Engineer: One arginine on a target strand is touched by both antibody chains at once. The target is a DUF3055 domain-containing protein from Alicyclobacillaceae, and the binder is an antibody Fv, numbered sequentially along each chain.

Target: MQDDALMYEELESTETRYVGYIGEKDRLDFVITRTAHFYGKKLVACLQTRRIAILDANEAEDPELLVELFDIDTHEAYSLANFLSGRLSV

Starting design: VH: QVQLVQSGGEVKKPGASVKVSCKASGYTFNVFGASWVRQAPGQGLEWMGWILPVLRDIKYAQKVQGRVSMTIDTHTSTANMELRSLRSDDTAVYYCAKVSILFVETKLLGVMHVWGQGTTVTVSS VL: DVVMTQSPLSLPVTLGQPASISCRSSQSVVYLGTNTFLSWFQQRPGQSPRRLIYKASNRASGVPDRFSGSGSGTDFTLKISRVEAEDVGVYYCMQTLYLPITFGGGTKVEIK

A model of the two together, with the target as the first chain:
């Protein structure tokens, strides 16, 4: 392995949660990985919109941020904020 | 809900250094990414760079490369930007902005949602 | 670097009349179809910039509905349907799809 290609490497055993959210129009499926790597933030992937964000529960309380991060309908943003912030607090 | 509170204005001589701080206020203690933007008097906005500690990513705009250092103090939730070898054309208001990390396919993007109030730096003889 | 060009540079308007500001990018700021990384900011005299529009057309929280954004690809427009005295200031577009992050040169809105 060439050391000049490696920026960093750390190993971690993680818990990943698969969470389904029923929206007004469509379902959204999130993959949420808990990690010490991100200073208390989690890796959050939205499968339908193909968006991946690194965020915490406080950030997820902001509906406008969620629209921008996950490319969702603004009408669903408040409901998703309540839902996702709760899932990120566990 | 979160506010970014920046350090006070400074007057410096050419050749000196300045350190501008940016503290997350009213926020549960968490590490954040910070982007820095400056605005010279009567001029537009110019991006200086960002530091994304979660990704260990630091990028500096070419115009300030070699003179700037950006750091995050995780204990105090404070971003710092130091600009060295000051010149008169570094006179500007310096803003910090909180960056939320987004990946879209292969692109890394920074969402700049919350901005600090600005710090005036004046460089004069 | 992506060059963001705004027009006009100065826009004197009569109170109550519409205003329109153009922003053109040197390359598309839309990624994968509908992912648009174009924002509009307002800077009132003596204040820090305030985000008005994100994702080209979404109003930020607390922004009056007289502000609207439109456009796609390389051509974007900010409209104020009925200009009020508090709308005086400089307006900037910003793209975040490419580094370095770049801003338009600004459009100064003033009351005639």

Analyst: That is target Arg51, beside the stretch where CDR-H3 pairs backbone to backbone with target Ile52 and Ile54. All structures and binding outcomes here are computed, and none is measured.

Engineer: The first trial combines heavy-chain Glu105Thr and light-chain Lys55Tyr. The old residues form salt bridges with target Arg50 and Asp71, respectively.

Analyst: The variant is a far poorer predicted binder, with no reliable placement. Both charge pairs are removed, so neither can be blamed alone.

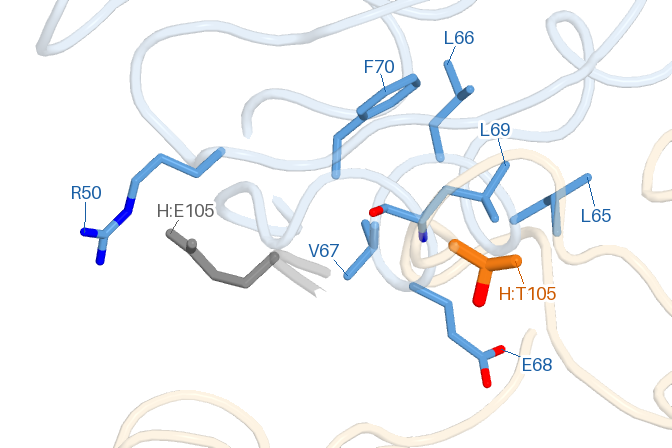
Heavy-chain Glu105Thr overlaid on the earlier pose near target Arg50, with the old side chain gray, the new orange and the target blue. These views use one predicted model apiece and draw its polar contacts as dashes; the discussion ignores those that don't recur across predictions.

Engineer: What about heavy-chain Tyr27Asp and Val104Trp? Tyr27 rests against target Asn58, and Val104 against target Arg51.

Analyst: They are computed to be unfavorable, and the pose is uncertain. Aspartate may be repelled by nearby target acids, or tryptophan may be too bulky.

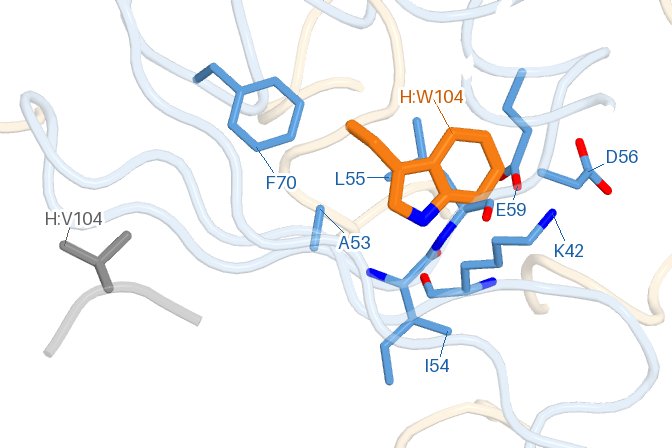
Heavy-chain Val104Trp overlaid on the earlier pose, with target Ala53, Ile54 and Leu55.

Engineer: And heavy-chain Thr28Gly with Asn30Arg? Both old residues graze target Asn58, and Asn30 also brushes target Tyr39 and Asp56.

Analyst: Predicted binding is essentially unchanged. Gly28 still grazes target Asn58, while Arg30 skims target Tyr39 and Lys41, so both positions seem peripheral.

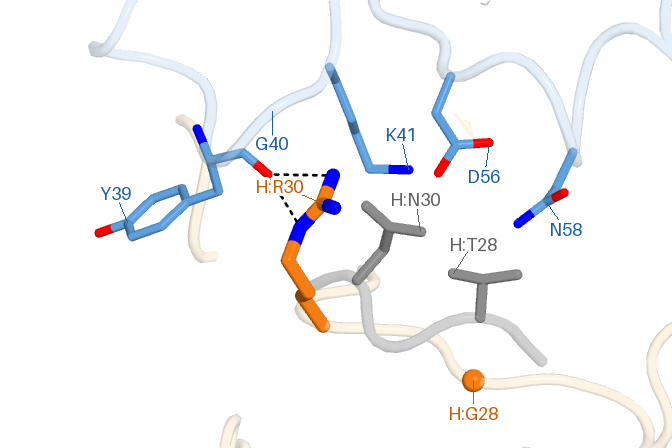
Heavy-chain Thr28Gly and Asn30Arg near target Tyr39, Lys41 and Asn58.

Engineer: Consider heavy-chain Pro53Gln with light-chain Tyr54Asn. The proline hardly reaches target Tyr39, while the tyrosine lies across target Glu64, Val67 and Glu68.

Analyst: The pair is computed to be strongly unfavorable, leaving no dependable pose. Asparagine probably cannot cover that helix as the ring does, though the glutamine may contribute.

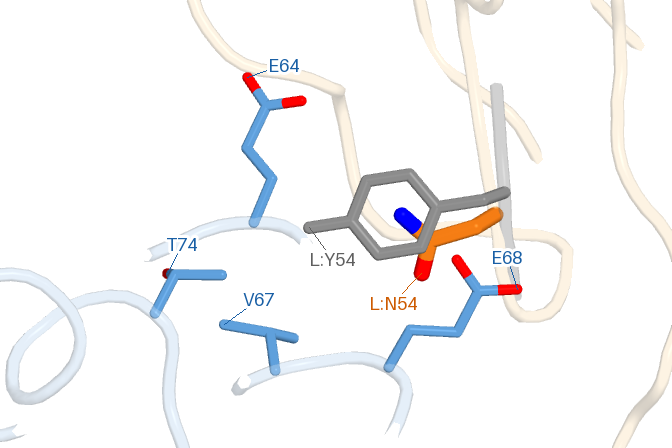
Light-chain Tyr54Asn with target Glu64, Val67 and Glu68.

Engineer: How do heavy-chain Leu102Ile and Val111Thr fare? Leu102 contacts target Arg51 and Leu69, and Val111 contacts target Glu68 and Leu69.

Analyst: They are computed to be neutral. Ile102 keeps both partners and Thr111 keeps only Glu68. Similar side-chain sizes probably preserve the fit.

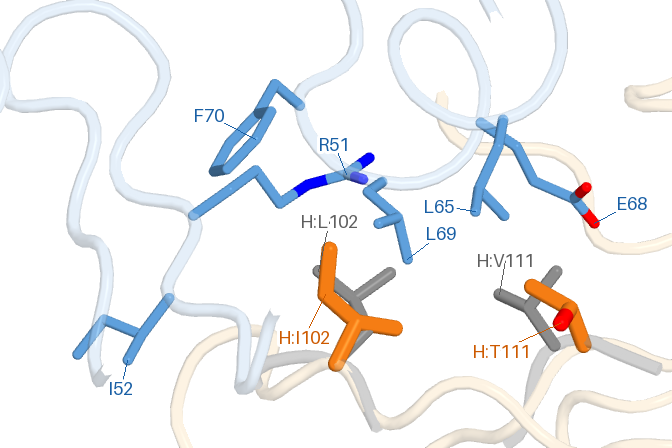
Heavy-chain Leu102Ile and Val111Thr near target Arg51, Glu68 and Leu69.

Engineer: Take heavy-chain Ile101Lys with light-chain Phe37Tyr. Ile101 meets target Ile54 through both backbone and side chain, and Phe37 brushes target Arg51.

Analyst: This is a much poorer predicted binder, and its position is unresolved. A charge beside hydrophobic Ile54 plausibly disturbs the strand pairing, but the two substitutions aren't separated.

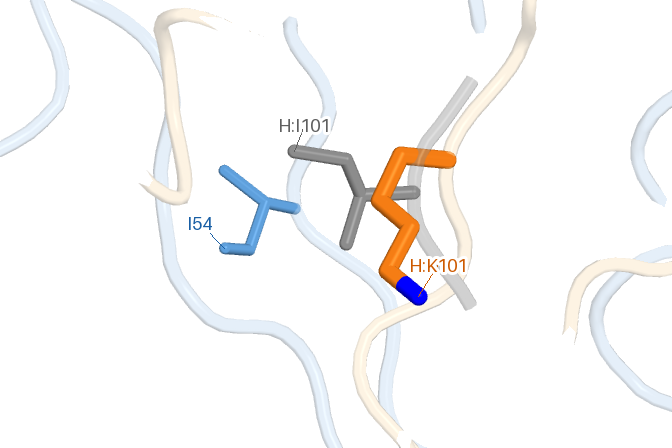
Heavy-chain Ile101Lys overlaid on the earlier pose beside target Ile54.

Engineer: What of heavy-chain Tyr27Phe, at the contact with target Asn58, plus light-chain Tyr54Glu, at the contact with target Glu64, Val67 and Glu68?

Analyst: Together they are computed to be highly unfavorable, with no trustworthy pose. Losing the light-chain ring is again the likelier cause, here perhaps compounded by placing an acid among acids.

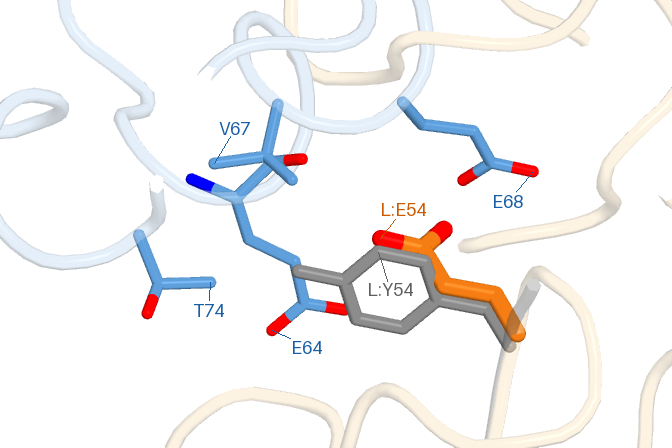
Light-chain Tyr54Glu overlaid on the earlier pose, facing target Glu64, Val67 and Glu68.

Engineer: Heavy-chain Phe29Tyr and Gly33Asp change CDR-H1 residues that have no consistent target contact. What happens?

Analyst: The result is a better predicted binder and becomes the best design so far. Tyr29 settles against target Gly40, Lys41 and Asp56 and hydrogen-bonds to the Ala57 backbone. Asp33 forms a salt bridge with target Lys41. Either new polar group could explain the gain.

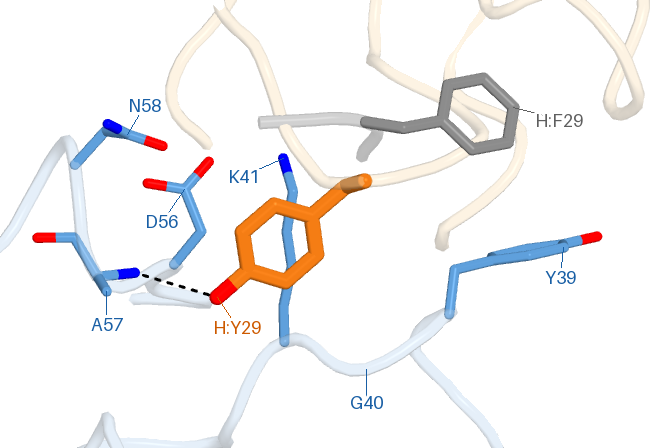
Heavy-chain Phe29Tyr near target Gly40, Lys41, Asp56 and Ala57.

Engineer: On that design, what do heavy-chain Tyr27Asn and Arg56His do? Tyr27 now touches and hydrogen-bonds to target Asp56, and Arg56 pairs with target Glu10.

Analyst: They give a poorer predicted binder. Asn27 bonds to target Asn58 instead, His56 leans on target Tyr8, and heavy-chain Tyr29 leaves target Gly40 and Lys41. A looser CDR-H1 may be responsible.

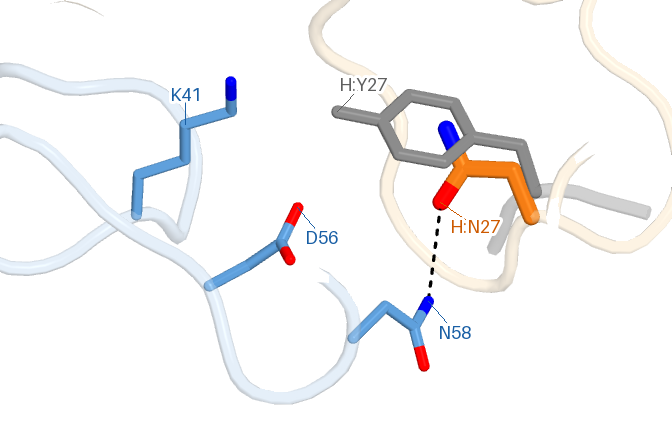
Heavy-chain Tyr27Asn near target Lys41, Asp56 and Asn58.

Engineer: Next come heavy-chain Pro53Leu and Phe103Gly. Pro53 grazes target Tyr39, while Phe103 rests on target Ile52 and bonds to its backbone.

Analyst: That combination is computed to be unfavorable. Leu53 reaches Tyr39 and Gly103 keeps the backbone bond, but the ring's contact goes, as does the salt bridge to target Lys41. Glycine may leave the loop too flexible.

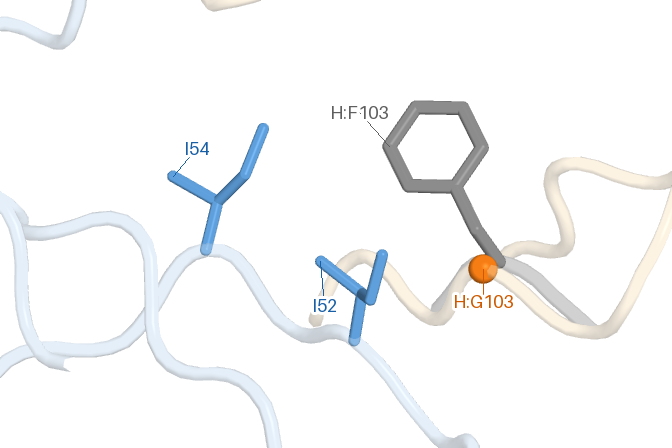
Heavy-chain Phe103Gly near target Ile52 and Ile54.

Engineer: And heavy-chain Tyr27Trp with Val104Glu, where the old residues touch target Asp56 and Arg51, respectively?

Analyst: A far poorer predicted binder results, without a settled pose. Glutamate near arginine looks attractive, but valine may suit the paired strand better, or tryptophan may crowd CDR-H1.

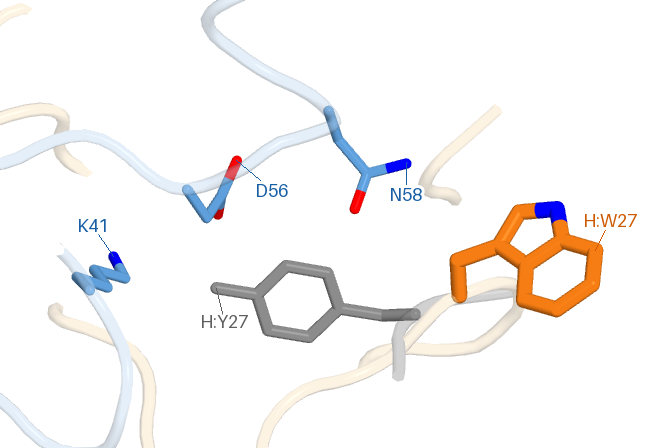
Heavy-chain Tyr27Trp overlaid on the earlier pose near target Lys41, Asp56 and Asn58.

Engineer: How about heavy-chain Val31Ile and Phe103Arg? Val31 lies against target Tyr39, and Phe103 against target Ile52.

Analyst: The variant is a poorer predicted binder. Ile31 keeps its contact, Arg103 retains only the backbone bond, and the salt bridge to target Lys41 again disappears. Arginine may sit badly near target Arg50 and Arg51.

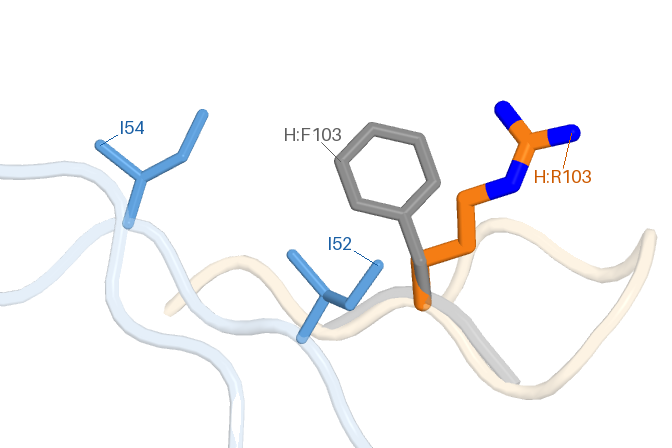
Heavy-chain Phe103Arg near target Ile52 and Ile54.

Engineer: Now take heavy-chain Pro53Lys, Leu102Ala and Phe103Tyr. The old residues respectively brush target Tyr39, contact target Arg51 and Leu69, and pair with target Ile52.

Analyst: These are computed to be favorable, and all three carry forward. Lys53 lies against Tyr39, Ala102 fits against target Ala53 and Leu69, and Tyr103 keeps just the backbone bond. Heavy-chain Ser100 also reaches Leu69. The smaller alanine may let CDR-H3 sit closer, though no substitution is isolated.

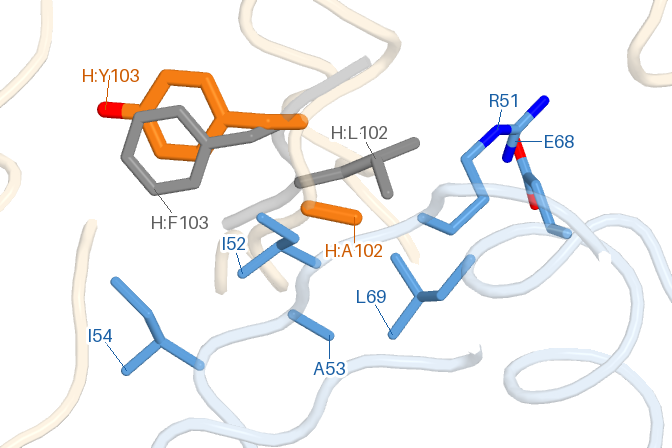
Heavy-chain Leu102Ala and Phe103Tyr near target Ile52, Ala53 and Leu69.

Engineer: What follows from heavy-chain Arg56Tyr and Ile101Leu with light-chain Ala60Val? Arg56 engages target Tyr8, Glu10, His37 and Tyr39. Ile101 bonds to the target Ile54 backbone, and Ala60 grazes target Glu64.

Analyst: Predicted binding stays level with the best design so far. Tyr56 keeps only Tyr8, Leu101 keeps the backbone bond, and Val60 loses touch. The Glu10 salt bridge looks dispensable, although a regained one between heavy-chain Lys98 and target Asp56 may compensate.

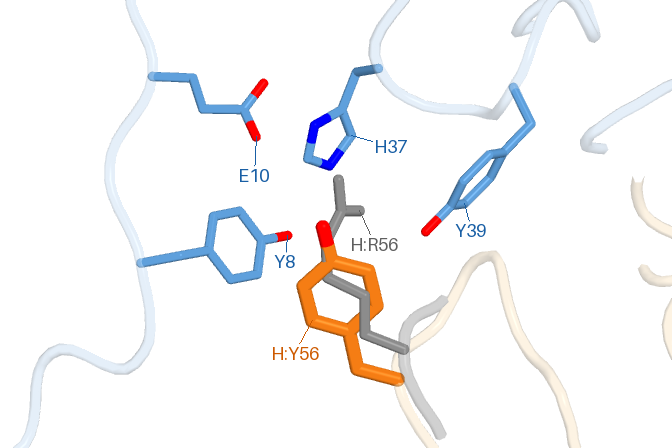
Heavy-chain Arg56Tyr near target Tyr8, Glu10, His37 and Tyr39.

Engineer: Consider heavy-chain Val54Glu and Ala102Trp. Val54 sits against target Phe38 and Ile54, and Ala102 against target Ala53 and Leu69.

Analyst: The pair is computed to be unfavorable. Glu54 adds a salt bridge to target Lys41, and Trp102 adds contact with target Glu68 and a bond to the Leu69 backbone. These gains don't explain the result, but burying a charge or accommodating a large ring may cost more.

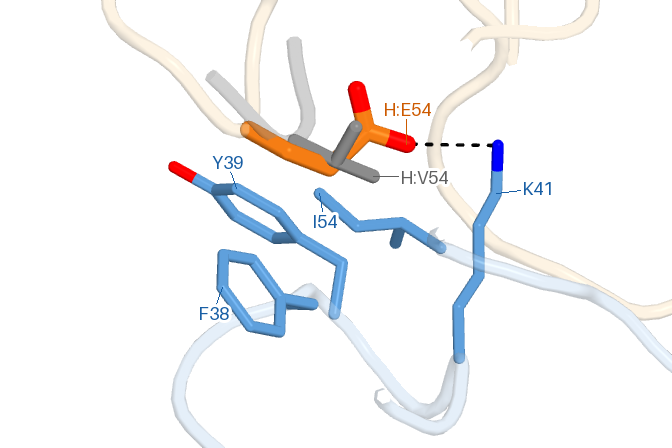
Heavy-chain Val54Glu near target Phe38, Lys41 and Ile54.

Engineer: And heavy-chain Ile101Val with His113Asn? Ile101 bonds to the target Ile54 backbone, and His113 to target Asp62.

Analyst: They are computed to make little difference. Val101 preserves the pairing, while Asn113 only skims target Asp62 and Leu65. The histidine's hydrogen bond seems to add little.

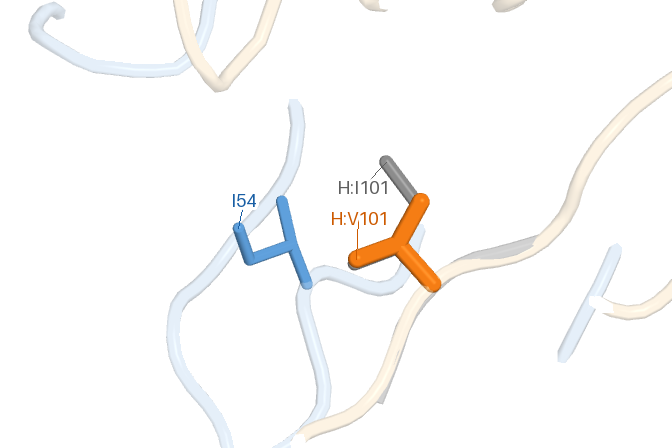
Heavy-chain Ile101Val beside target Ile54.

Engineer: What about heavy-chain Glu105Gly with light-chain Thr36Ile? Glu105 has its salt bridge to target Arg50, and Thr36 has no regular target contact.

Analyst: This is a better predicted binder and becomes the best design so far. Neither new residue steadily touches the target, so contacts don't explain it, and loop shape may matter. The Arg50 bridge appears unnecessary, which shifts suspicion in the first trial toward light-chain Lys55Tyr or the threonine itself.

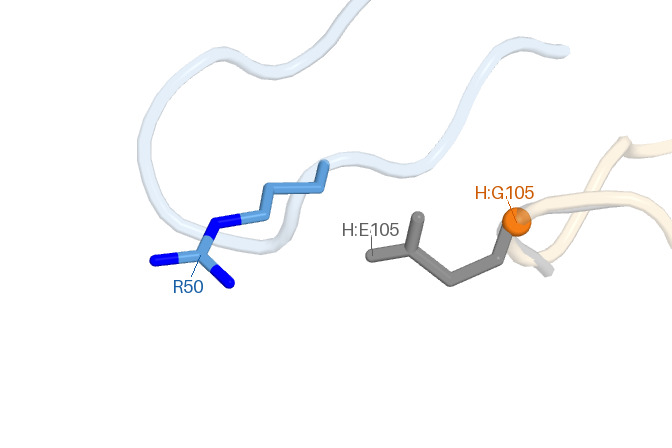
Heavy-chain Glu105Gly near target Arg50.

Engineer: How do heavy-chain Ser100Asn and light-chain Asn58Ser fare? Ser100 hydrogen-bonds to target Glu59 and touches target Leu65 and Leu69, while the light-chain asparagine brushes target Val67.

Analyst: They are computed to be unfavorable. Asn100 keeps those partners, Ser58 loses contact, and heavy-chain Tyr29 loses its bond to target Ala57. The larger asparagine may nudge neighboring CDR-H1.

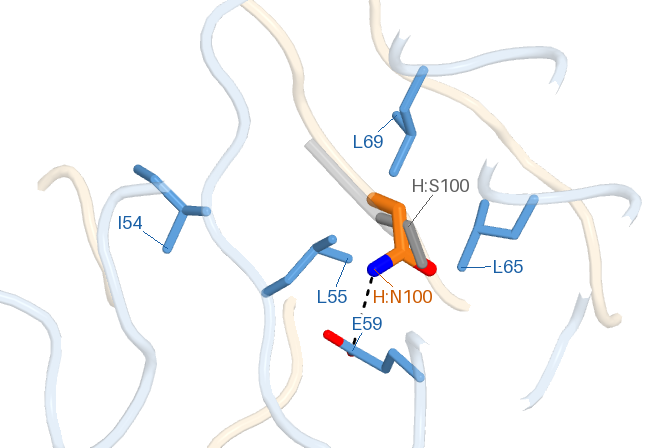
Heavy-chain Ser100Asn near target Glu59, Leu65 and Leu69.

Engineer: Which design is best overall?

Analyst: The one carrying heavy-chain Phe29Tyr, Gly33Asp, Pro53Lys, Leu102Ala, Phe103Tyr and Glu105Gly with light-chain Thr36Ile. It is a far better predicted binder than the start, with a confidently modelled interface.

Its sequence: VH: QVQLVQSGGEVKKPGASVKVSCKASGYTYNVFDASWVRQAPGQGLEWMGWILKVLRDIKYAQKVQGRVSMTIDTHTSTANMELRSLRSDDTAVYYCAKVSIAYVGTKLLGVMHVWGQGTTVTVSS VL: DVVMTQSPLSLPVTLGQPASISCRSSQSVVYLGTNIFLSWFQQRPGQSPRRLIYKASNRASGVPDRFSGSGSGTDFTLKISRVEAEDVGVYYCMQTLYLPITFGGGTKVEIK

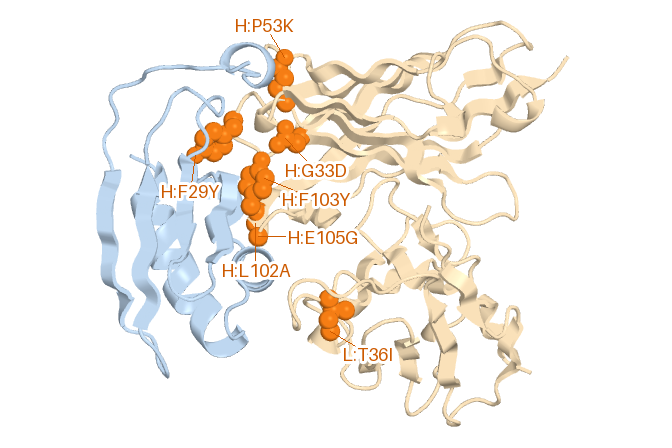
The whole final complex, with the target pale blue, the binder pale orange and the changed side chains as orange spheres.

Engineer: So what does this target want from a binder?

Analyst: The predictions favor CDR-H3 backbone pairing with target Ile52 and Ile54, supported on the heavy chain by small Ser100, aliphatic residues at 101, 102 and 104, and an aromatic at 103. They favor heavy-chain Tyr27 and Tyr29 around target Asp56, and nonpolar heavy-chain Val54 against target Phe38 and Ile54. On the acidic side, they favor keeping light-chain Tyr54 over target Glu64, Val67 and Glu68, flanked by the salt bridges of light-chain Arg51 and Lys55.

Since substitutions came in groups, the cautions are inferences: avoid losing that light-chain ring, placing charges at heavy-chain 101, 103 or 104, or putting tryptophan at 102 or 104. Extra contacts alone do not make a better predicted binder.